Side-chain changes in a minibinder designed against a HupH protein

The target was a HupH hydrogenase expression protein C-terminal domain-containing protein from Paracoccaceae.

Target sequence: MSRPDLNAVLRQRARGTGNMVLVLHEVAHALEALAARGEARVIDLSSLPMTAPELARLTDWLGRGEVVAQIEAEGRSEAMETAYPGVWLVTHRDRDDMLRGRYIEITPLPEILRSQPADIAAAGRRMARALTHFSDLEEAS

Starting binder sequence: NEELRAKLAIHQELFDFYDQLFKAYLADGDATERFIEYNLGQAEYYAKPVEKQKAEIAEAEREENQ

Structure prediction before any mutation:
């Protein structure tokens, strides 16, 4: 028996025209799990056969919430809250502005927005040291 | 029963979708491990509610026939 042909599978799914609705049902299921058990989920839109128009319709349907965050480090990332609390559209671009990832994250807070505990601890030590030095300069004056 | 069958239909479609992509990517010599693993994981995730809901429906049908 022949191997499944990826192009035939993608053409069959495209003819089905339900990929956007199917993704939305997955999001709804993930929201139920998040609400019930605190279970976060990630949907990798780059691993699914969706066209640019389908992605635009999905984005429009999910809508916009109150939070947009842009993270600039070794490239640019954006996390945008949708009109459904806990559902986020997340994109990652590299230094050459090439899209490296596109995700729906079902979570109270995307991990990229969280300050890491080790970084927080180091910042506390650095600030305490700086304040001591600042206080020494104030006294010497 | 009607609500349970509607949930089963949706979860079955999600399983079939990811299972088809998993098998297609697995058979594709150029597909990355990322595509294969993601779609397999999603198929496995939805297989659980499909099996549970099928069992619940079968139990409900036995009770109605008694």
């Amino acid at each position: 028996m022949s191997r499944p042909d990826l192009n035939a599978v993608l053409r069959q799914r495209a003819r089905g025209t339900g990929n956007m609705v199917l993704v939305l049902h997955e999001v709804a299921h993930a929201l139920e799990a998040l609400a019930a058990r605190g279970e976060a989920r990630v949907i990798d839109l780059s691993s699914l056969p969706m066209t640019a128009p389908e992605l635009a319709r999905l984005t429009d349907w999910l809508g916009r919430g109150e939070v947009v965050a842009q993270i600039e480090a070794e490239g640019r990332s954006e996390a945008m809250e949708t009109a459904y609390p806990g559902v986020w559209l997340v994109t990652h671009r590299d230094r050459d502005d090439m899209l490296r990832g596109r995700y729906i994250e079902i979570t109270p807070l995307p991990e990229i927005l969280r300050s890491q505990p080790a970084d927080i601890a180091a910042a506390g030590r650095r600030m305490a040291r700086a304040l001591t030095h600042f206080s020494d300069l104030e006294e010497a004056s | 029963n009607e609500e349970l069958r509607a949930k089963l239909a949706i979860h079955q479609e999600l399983f079939d979708f990811y299972d088809q992509l998993f098998k297609a990517y697995l058979a594709d010599g150029d597909a990355t491990e990322r595509f294969i693993e993601y779609n397999l994981g999603q198929a496995e995730y939805y297989a659980k509610p499909v099996e549970k809901q099928k069992a619940e429906i079968a139990e409900a049908e036995r009770e109605e026939n008694q």

All structures and binding outcomes described here were predicted by computation, not measured.

1. The variant combining Phe17 to Leu, Asp28 to Tyr and Phe35 to Tyr was set against the starting binder, the first parent sequence, and its predicted binding was far inferior. No reliable bound arrangement emerged. On the binder's first helix, Phe17 had rested against target Arg13, Leu22, Leu48 and Pro49, while Asp28 in the loop had grazed target Leu6 and Phe35 on the second helix had met target Ser47. Leucine may have underfilled a largely nonpolar patch, but the three effects could not be separated.

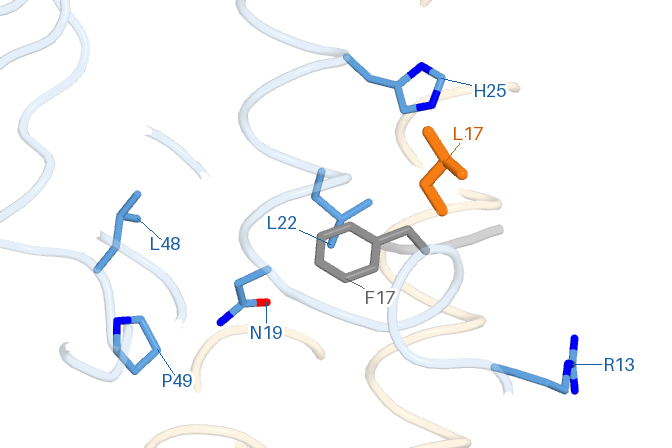
Phe17 to Leu, with the old side chain in gray, the new one in orange and target residues, including Arg13, Leu22, Leu48 and Pro49, in blue. Each close-up shows one of several predicted models, with close polar atoms joined by dashes; a bond that most other predictions lack is treated as absent in the text.

2. When introduced together, Glu13 to Ile, Leu21 to Ile and Tyr45 to Asp severely impaired predicted binding. Glu13 had lain against target Leu22, Leu21 against target Pro49, and Tyr45 had hydrogen-bonded to target His29 and Arg41. The new design could not be placed with confidence. Trading a long aromatic side chain for a short acid was one plausible cause.

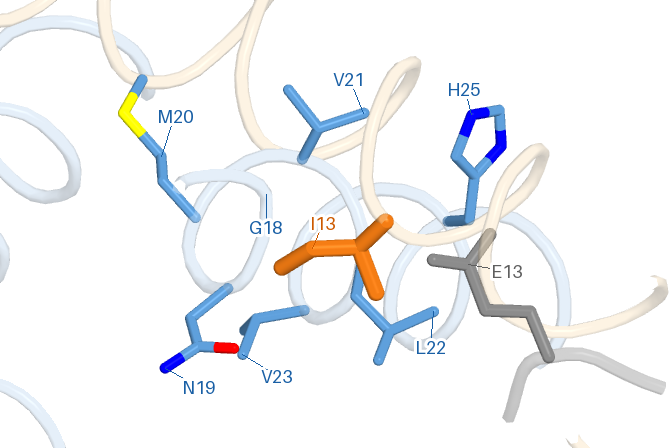
Glu13 to Ile, overlaid on the parent complex near target Asn19, Leu22 and His25.

3. The variant carrying His11 to Phe, Glu13 to Val and Tyr18 to Gly lost much of its predicted affinity. Its position on the target was uncertain. Phenylalanine could not reproduce the hydrogen bond from His11 to target His29, and valine shortened the side chain facing target Leu22. Glycine, a poor helix former, removed a side chain that had hydrogen-bonded to target Glu26 and covered target Leu48. Any of these might have contributed.

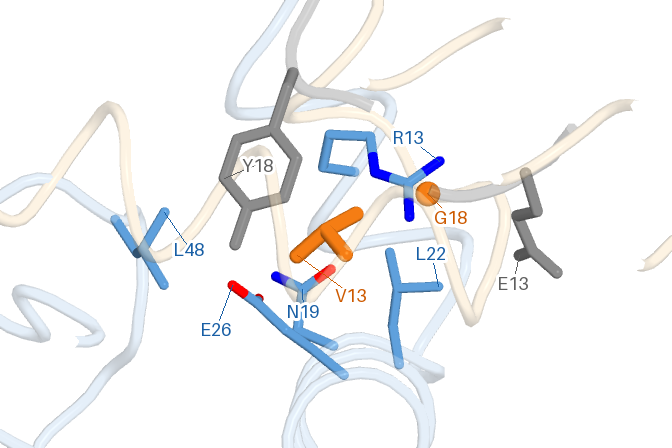
Tyr18 to Gly and Glu13 to Val, overlaid on the parent complex near target Leu22, Glu26 and Leu48.

4. Compared with the parent sequence, the Ala27 to Asp variant was far inferior in computed binding. Ala27, at the end of the first helix, had touched target Arg3. An acid might have seemed a good partner for arginine, yet no convincing complex formed. The contacts did not explain this, although a negative charge is generally unfavorable at a helix's C-terminal end.

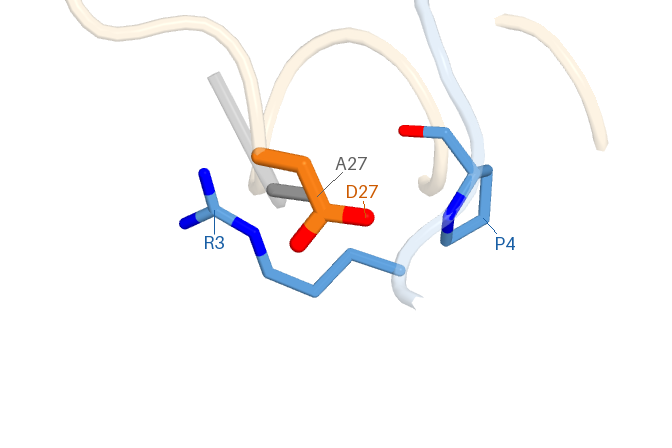
Ala27 to Asp, overlaid on the parent complex beside target Arg3 and Pro4.

5. Introducing His11 to Leu improved predicted binding. The hydrogen bond to target His29 gave way to packing against the same residue, and binder Tyr45 moved its hydrogen bond from target Arg41 to Glu39. Leucine favors helices and may have covered the target histidine at a lower cost in desolvation. This design became the parent sequence.

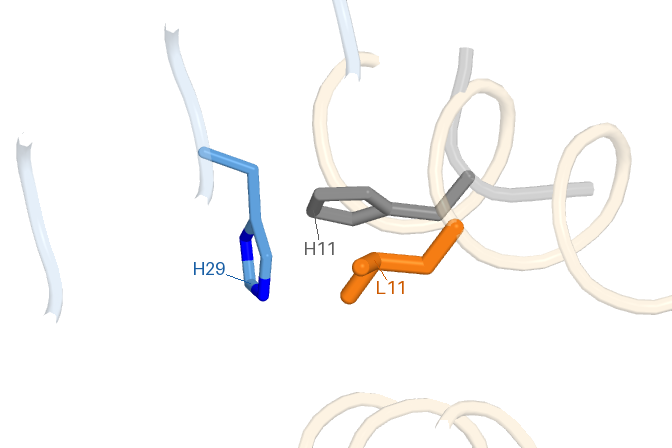
His11 to Leu beside target His29.

6. The design with Phe17 to Asp, Tyr25 to Val and Asn39 to His suffered a large loss of predicted affinity. In the parent sequence, Phe17 had contacted target Arg13, Leu22 and Leu48, Tyr25 had brushed target Leu10, Ser47 and Pro49, and Asn39 had hydrogen-bonded to the backbone of that serine. A charge among the leucines was probably costly, but the changes came together and gave no dependable structure.

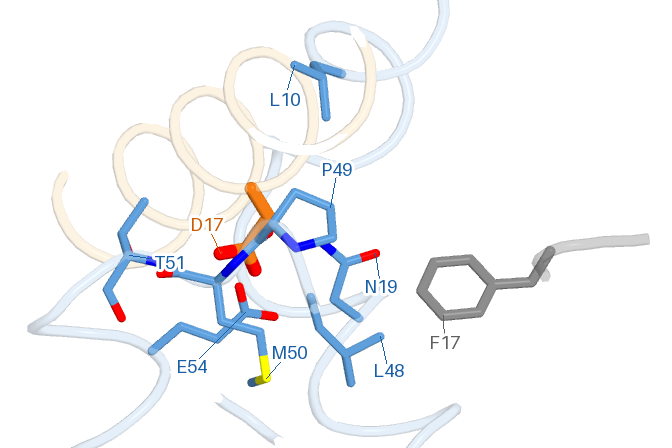
Phe17 to Asp, overlaid on the parent complex near target Asn19, Leu48 and Pro49.

7. The Tyr45 to Gln variant was weighed against the parent sequence, and its modelled binding proved far poorer. Tyr45 had hydrogen-bonded to target Glu39 and lain against both that residue and target Arg41. Glutamine can also form hydrogen bonds, so the absence of a well-defined complex suggested that the ring's reach and flat surface mattered.

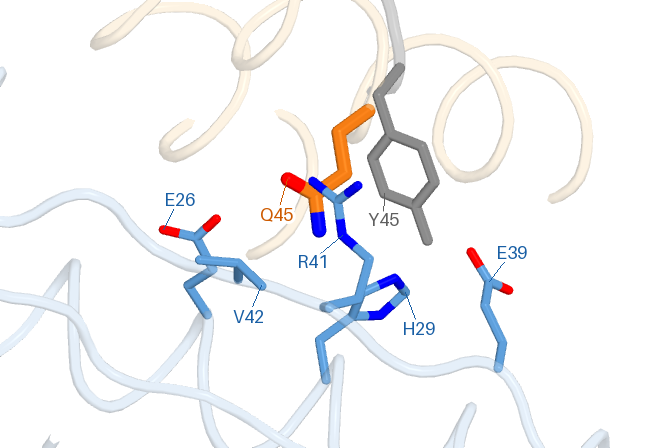
Tyr45 to Gln, overlaid on the parent complex near target His29, Glu39 and Arg41.

8. In this binder, Tyr38 to Phe greatly weakened predicted binding. From the second helix, Tyr38 had nestled against target Ile43, Asp44 and Ser47 and hydrogen-bonded to the Asp44 backbone. Deleting only its hydroxyl left the binding mode unresolved, which implied that this bond anchored the ring to the target strand.

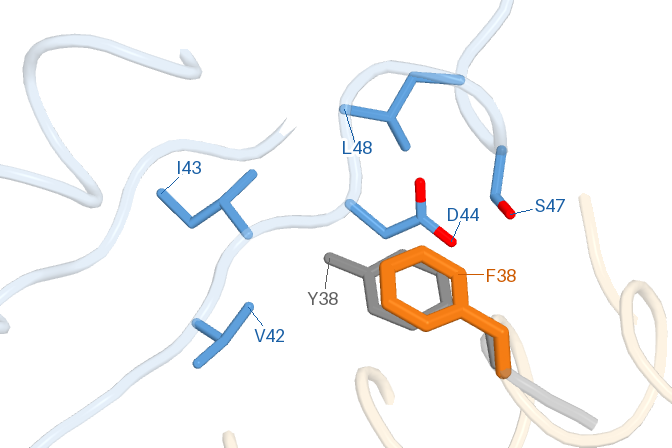
Tyr38 to Phe, overlaid on the parent complex near target Ile43, Asp44 and Ser47.

9. The Phe35 to Lys variant gained greatly in predicted affinity. Both side chains leaned on target Ser47, so the contacts did not account for the gain. Lysine may have suited this polar part of the target by offering its methylene groups for packing while leaving its charge in water. The design, which retained Leu11, became the parent sequence.

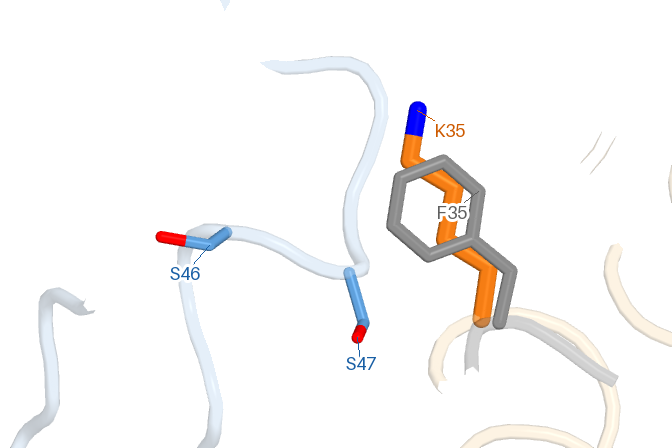
Phe35 to Lys beside target Ser46 and Ser47.

10. Set against the new parent sequence, the Leu11 to Lys variant was inferior in predicted binding. Leucine had sat firmly against target His29, whereas lysine only skimmed it. Together with the earlier replacement of histidine, this suggested that position 11 was better served by compact nonpolar packing than by a polar group.

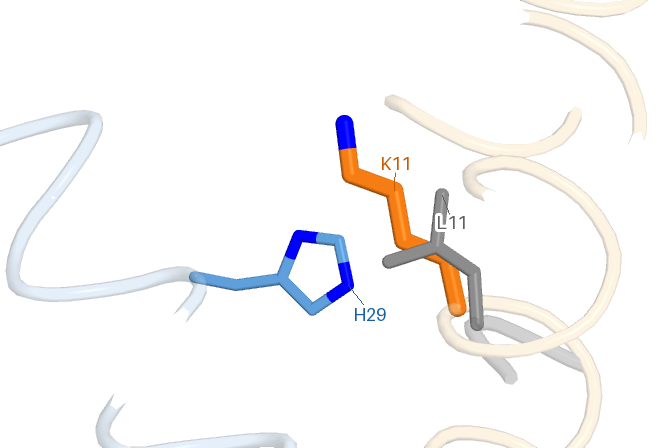
Leu11 to Lys beside target His29.

11. Made together, Ile10 to Arg, Tyr38 to Ile and Tyr45 to Met sharply impaired computed binding. No trustworthy placement was found. A charged side chain replaced the nonpolar one against target His25, and neither isoleucine nor methionine could supply the tyrosines' hydrogen bonds to the target's Asp44 backbone and Glu39. The result agreed with the single changes at those tyrosines but revealed little about position 10.

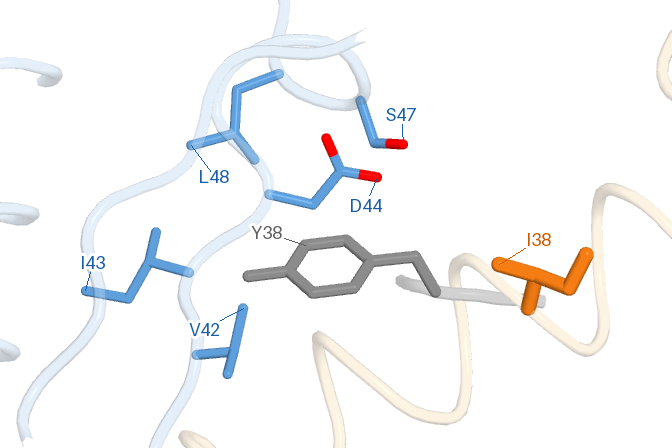
Tyr38 to Ile, overlaid on the parent complex near target Ile43, Asp44 and Ser47.

12. The Tyr25 to Ser variant lost a great deal of predicted affinity. Tyr25 had rested on target Leu10, but serine found no lasting partner and the binder shifted. Binder Phe17 parted from target Arg13, binder Ala24 from target Leu6, and binder Arg34 lost its hydrogen bond to the backbone of target Arg100. The large side chain had apparently helped to seat this end of the binder.

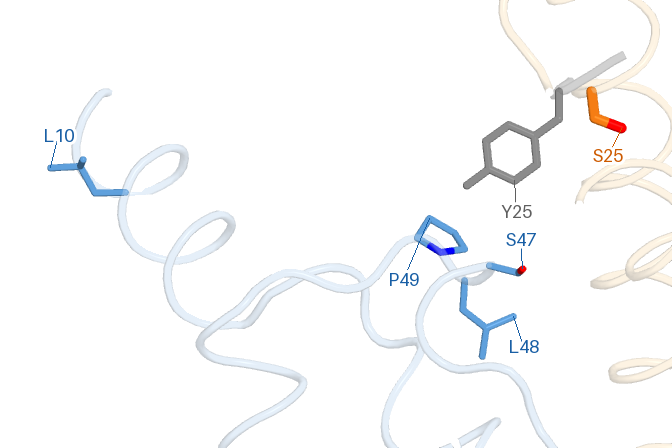
Tyr25 to Ser near target Leu10, Ser47 and Pro49.

13. The Asp28 to His variant was compared with the parent sequence, and its predicted binding was far inferior. Asp28 had made no persistent contact with the target, so the interface offered no reason why the complex became uncertain. Aspartate may have supported the loop between the helices, an idea also consistent with the first design, which had tyrosine there.

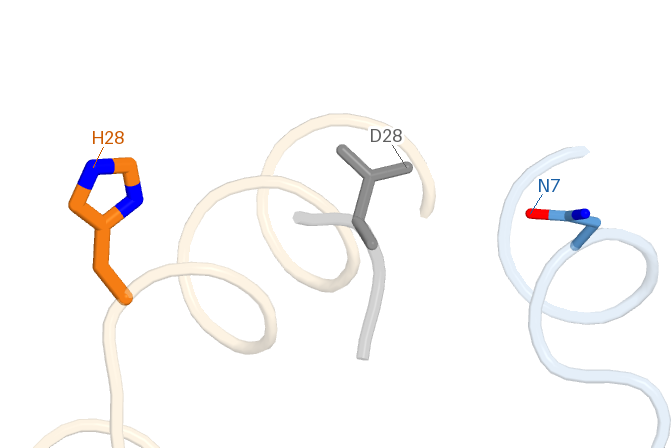
Asp28 to His, overlaid on the parent complex near target Asn7.

14. Introducing Lys7 to His, Tyr18 to Val and Tyr45 to Trp strongly reduced predicted binding. Lys7 had only glanced off target Glu32, whereas Tyr18 and Tyr45 had hydrogen-bonded to target Glu26 and Glu39, respectively. Valine lacked both reach and a hydroxyl, and tryptophan offered a bulkier ring with a differently placed donor. With no settled structure, the loss could not be assigned to one change.

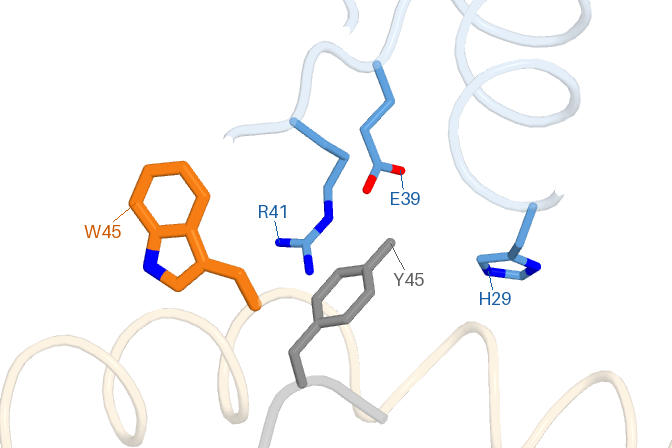
Tyr45 to Trp, overlaid on the parent complex near target His29, Glu39 and Arg41.

15. The Tyr38 to Phe variant, this time made with Lys35 present, lost much of its computed affinity. Here a bound structure was obtained, in which the ring still touched target Ser47 but had lost the backbone hydrogen bond and its packing against target Ile43 and Asp44. This supported the view that the hydroxyl held the whole ring against the strand.

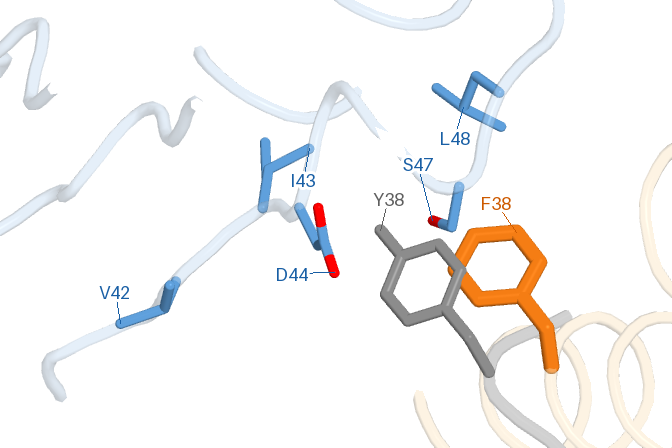
Tyr38 to Phe near target Ile43, Asp44 and Ser47.

16. Judged against the parent sequence, the Tyr46 to Arg variant was far poorer in modelled binding. Tyr46 had both covered and hydrogen-bonded to target Glu26. Arginine could in principle have paired with that acid, but no credible complex resulted. Its flexibility, or repulsion from nearby target Arg41, may have outweighed the attraction.

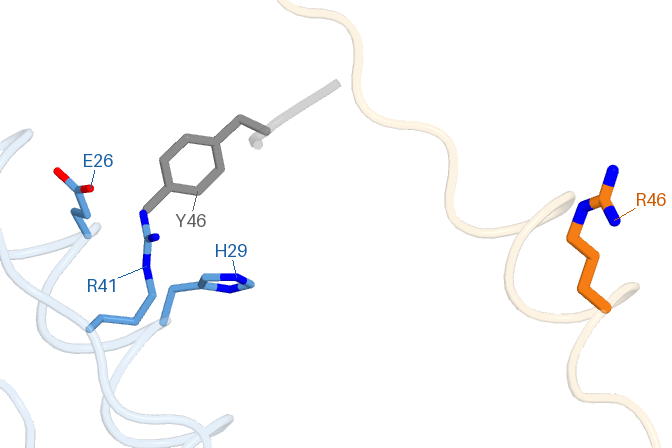
Tyr46 to Arg, overlaid on the parent complex near target Glu26, His29 and Arg41.

17. When introduced into the binder, Leu21 to Asn, Arg34 to Gln and Pro49 to Glu improved predicted binding. Asn21 kept the contact with the target's own Pro49. Gln34 hydrogen-bonded to target Asp44 in place of a salt bridge, giving up bonds to target Arg100 and Tyr103. Glu49 hydrogen-bonded to target His29, where the binder's proline had had no stable partner, and removing that proline may also have steadied the second helix. Elsewhere, binder Lys7 gained a salt bridge with target Glu32, and binder Lys52 approached the like charge of target Arg37. Binder Glu13, Phe17 and Tyr25 lost contact with target Leu22, Arg13 and Leu10, respectively. No single change could be credited, and all three were kept.

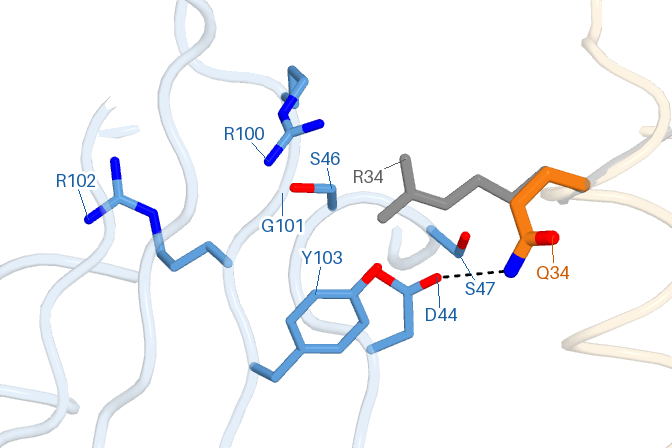
Arg34 to Gln near target Asp44, Arg100 and Tyr103.

This last design was the best of the series and was predicted to bind far better than the starting binder, through a confidently modelled interface. It carried His11 to Leu, Leu21 to Asn, Arg34 to Gln, Phe35 to Lys and Pro49 to Glu.

Final binder sequence: NEELRAKLAILQELFDFYDQNFKAYLADGDATEQKIEYNLGQAEYYAKEVEKQKAEIAEAEREENQ

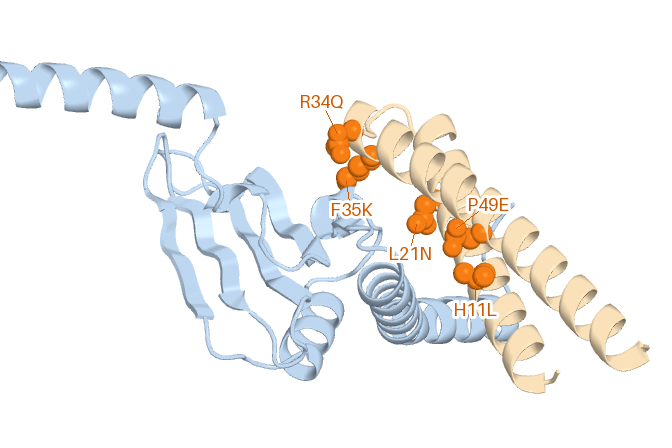
The whole final complex, with the target in pale blue, the binder in pale orange and the side chains that differ from the start as orange spheres.

The predictions favored a binder whose first helix laid nonpolar side chains at positions 10, 11, 14 and 17 across target His25, His29, Leu22, Leu48 and Pro49, with leucine preferred to histidine or lysine at 11. They also favored tyrosines that both packed and hydrogen-bonded: Tyr18 and Tyr46 at target Glu26, Tyr38 at the target Asp44 backbone, and Tyr45 at target Glu39 and Arg41. Around these, binder Lys7, Gln34, Asn39, Gln42 and Glu49 supplied polar links, although none was tested alone, and lysine was much preferred to phenylalanine at 35. The predictions disfavored removing the Tyr38 hydroxyl, replacing Tyr45 or Tyr46 with a flexible polar side chain, and shrinking Tyr25 to serine. They also disfavored aspartate at 27 and histidine at 28, even though the binder's turn made little contact with the target.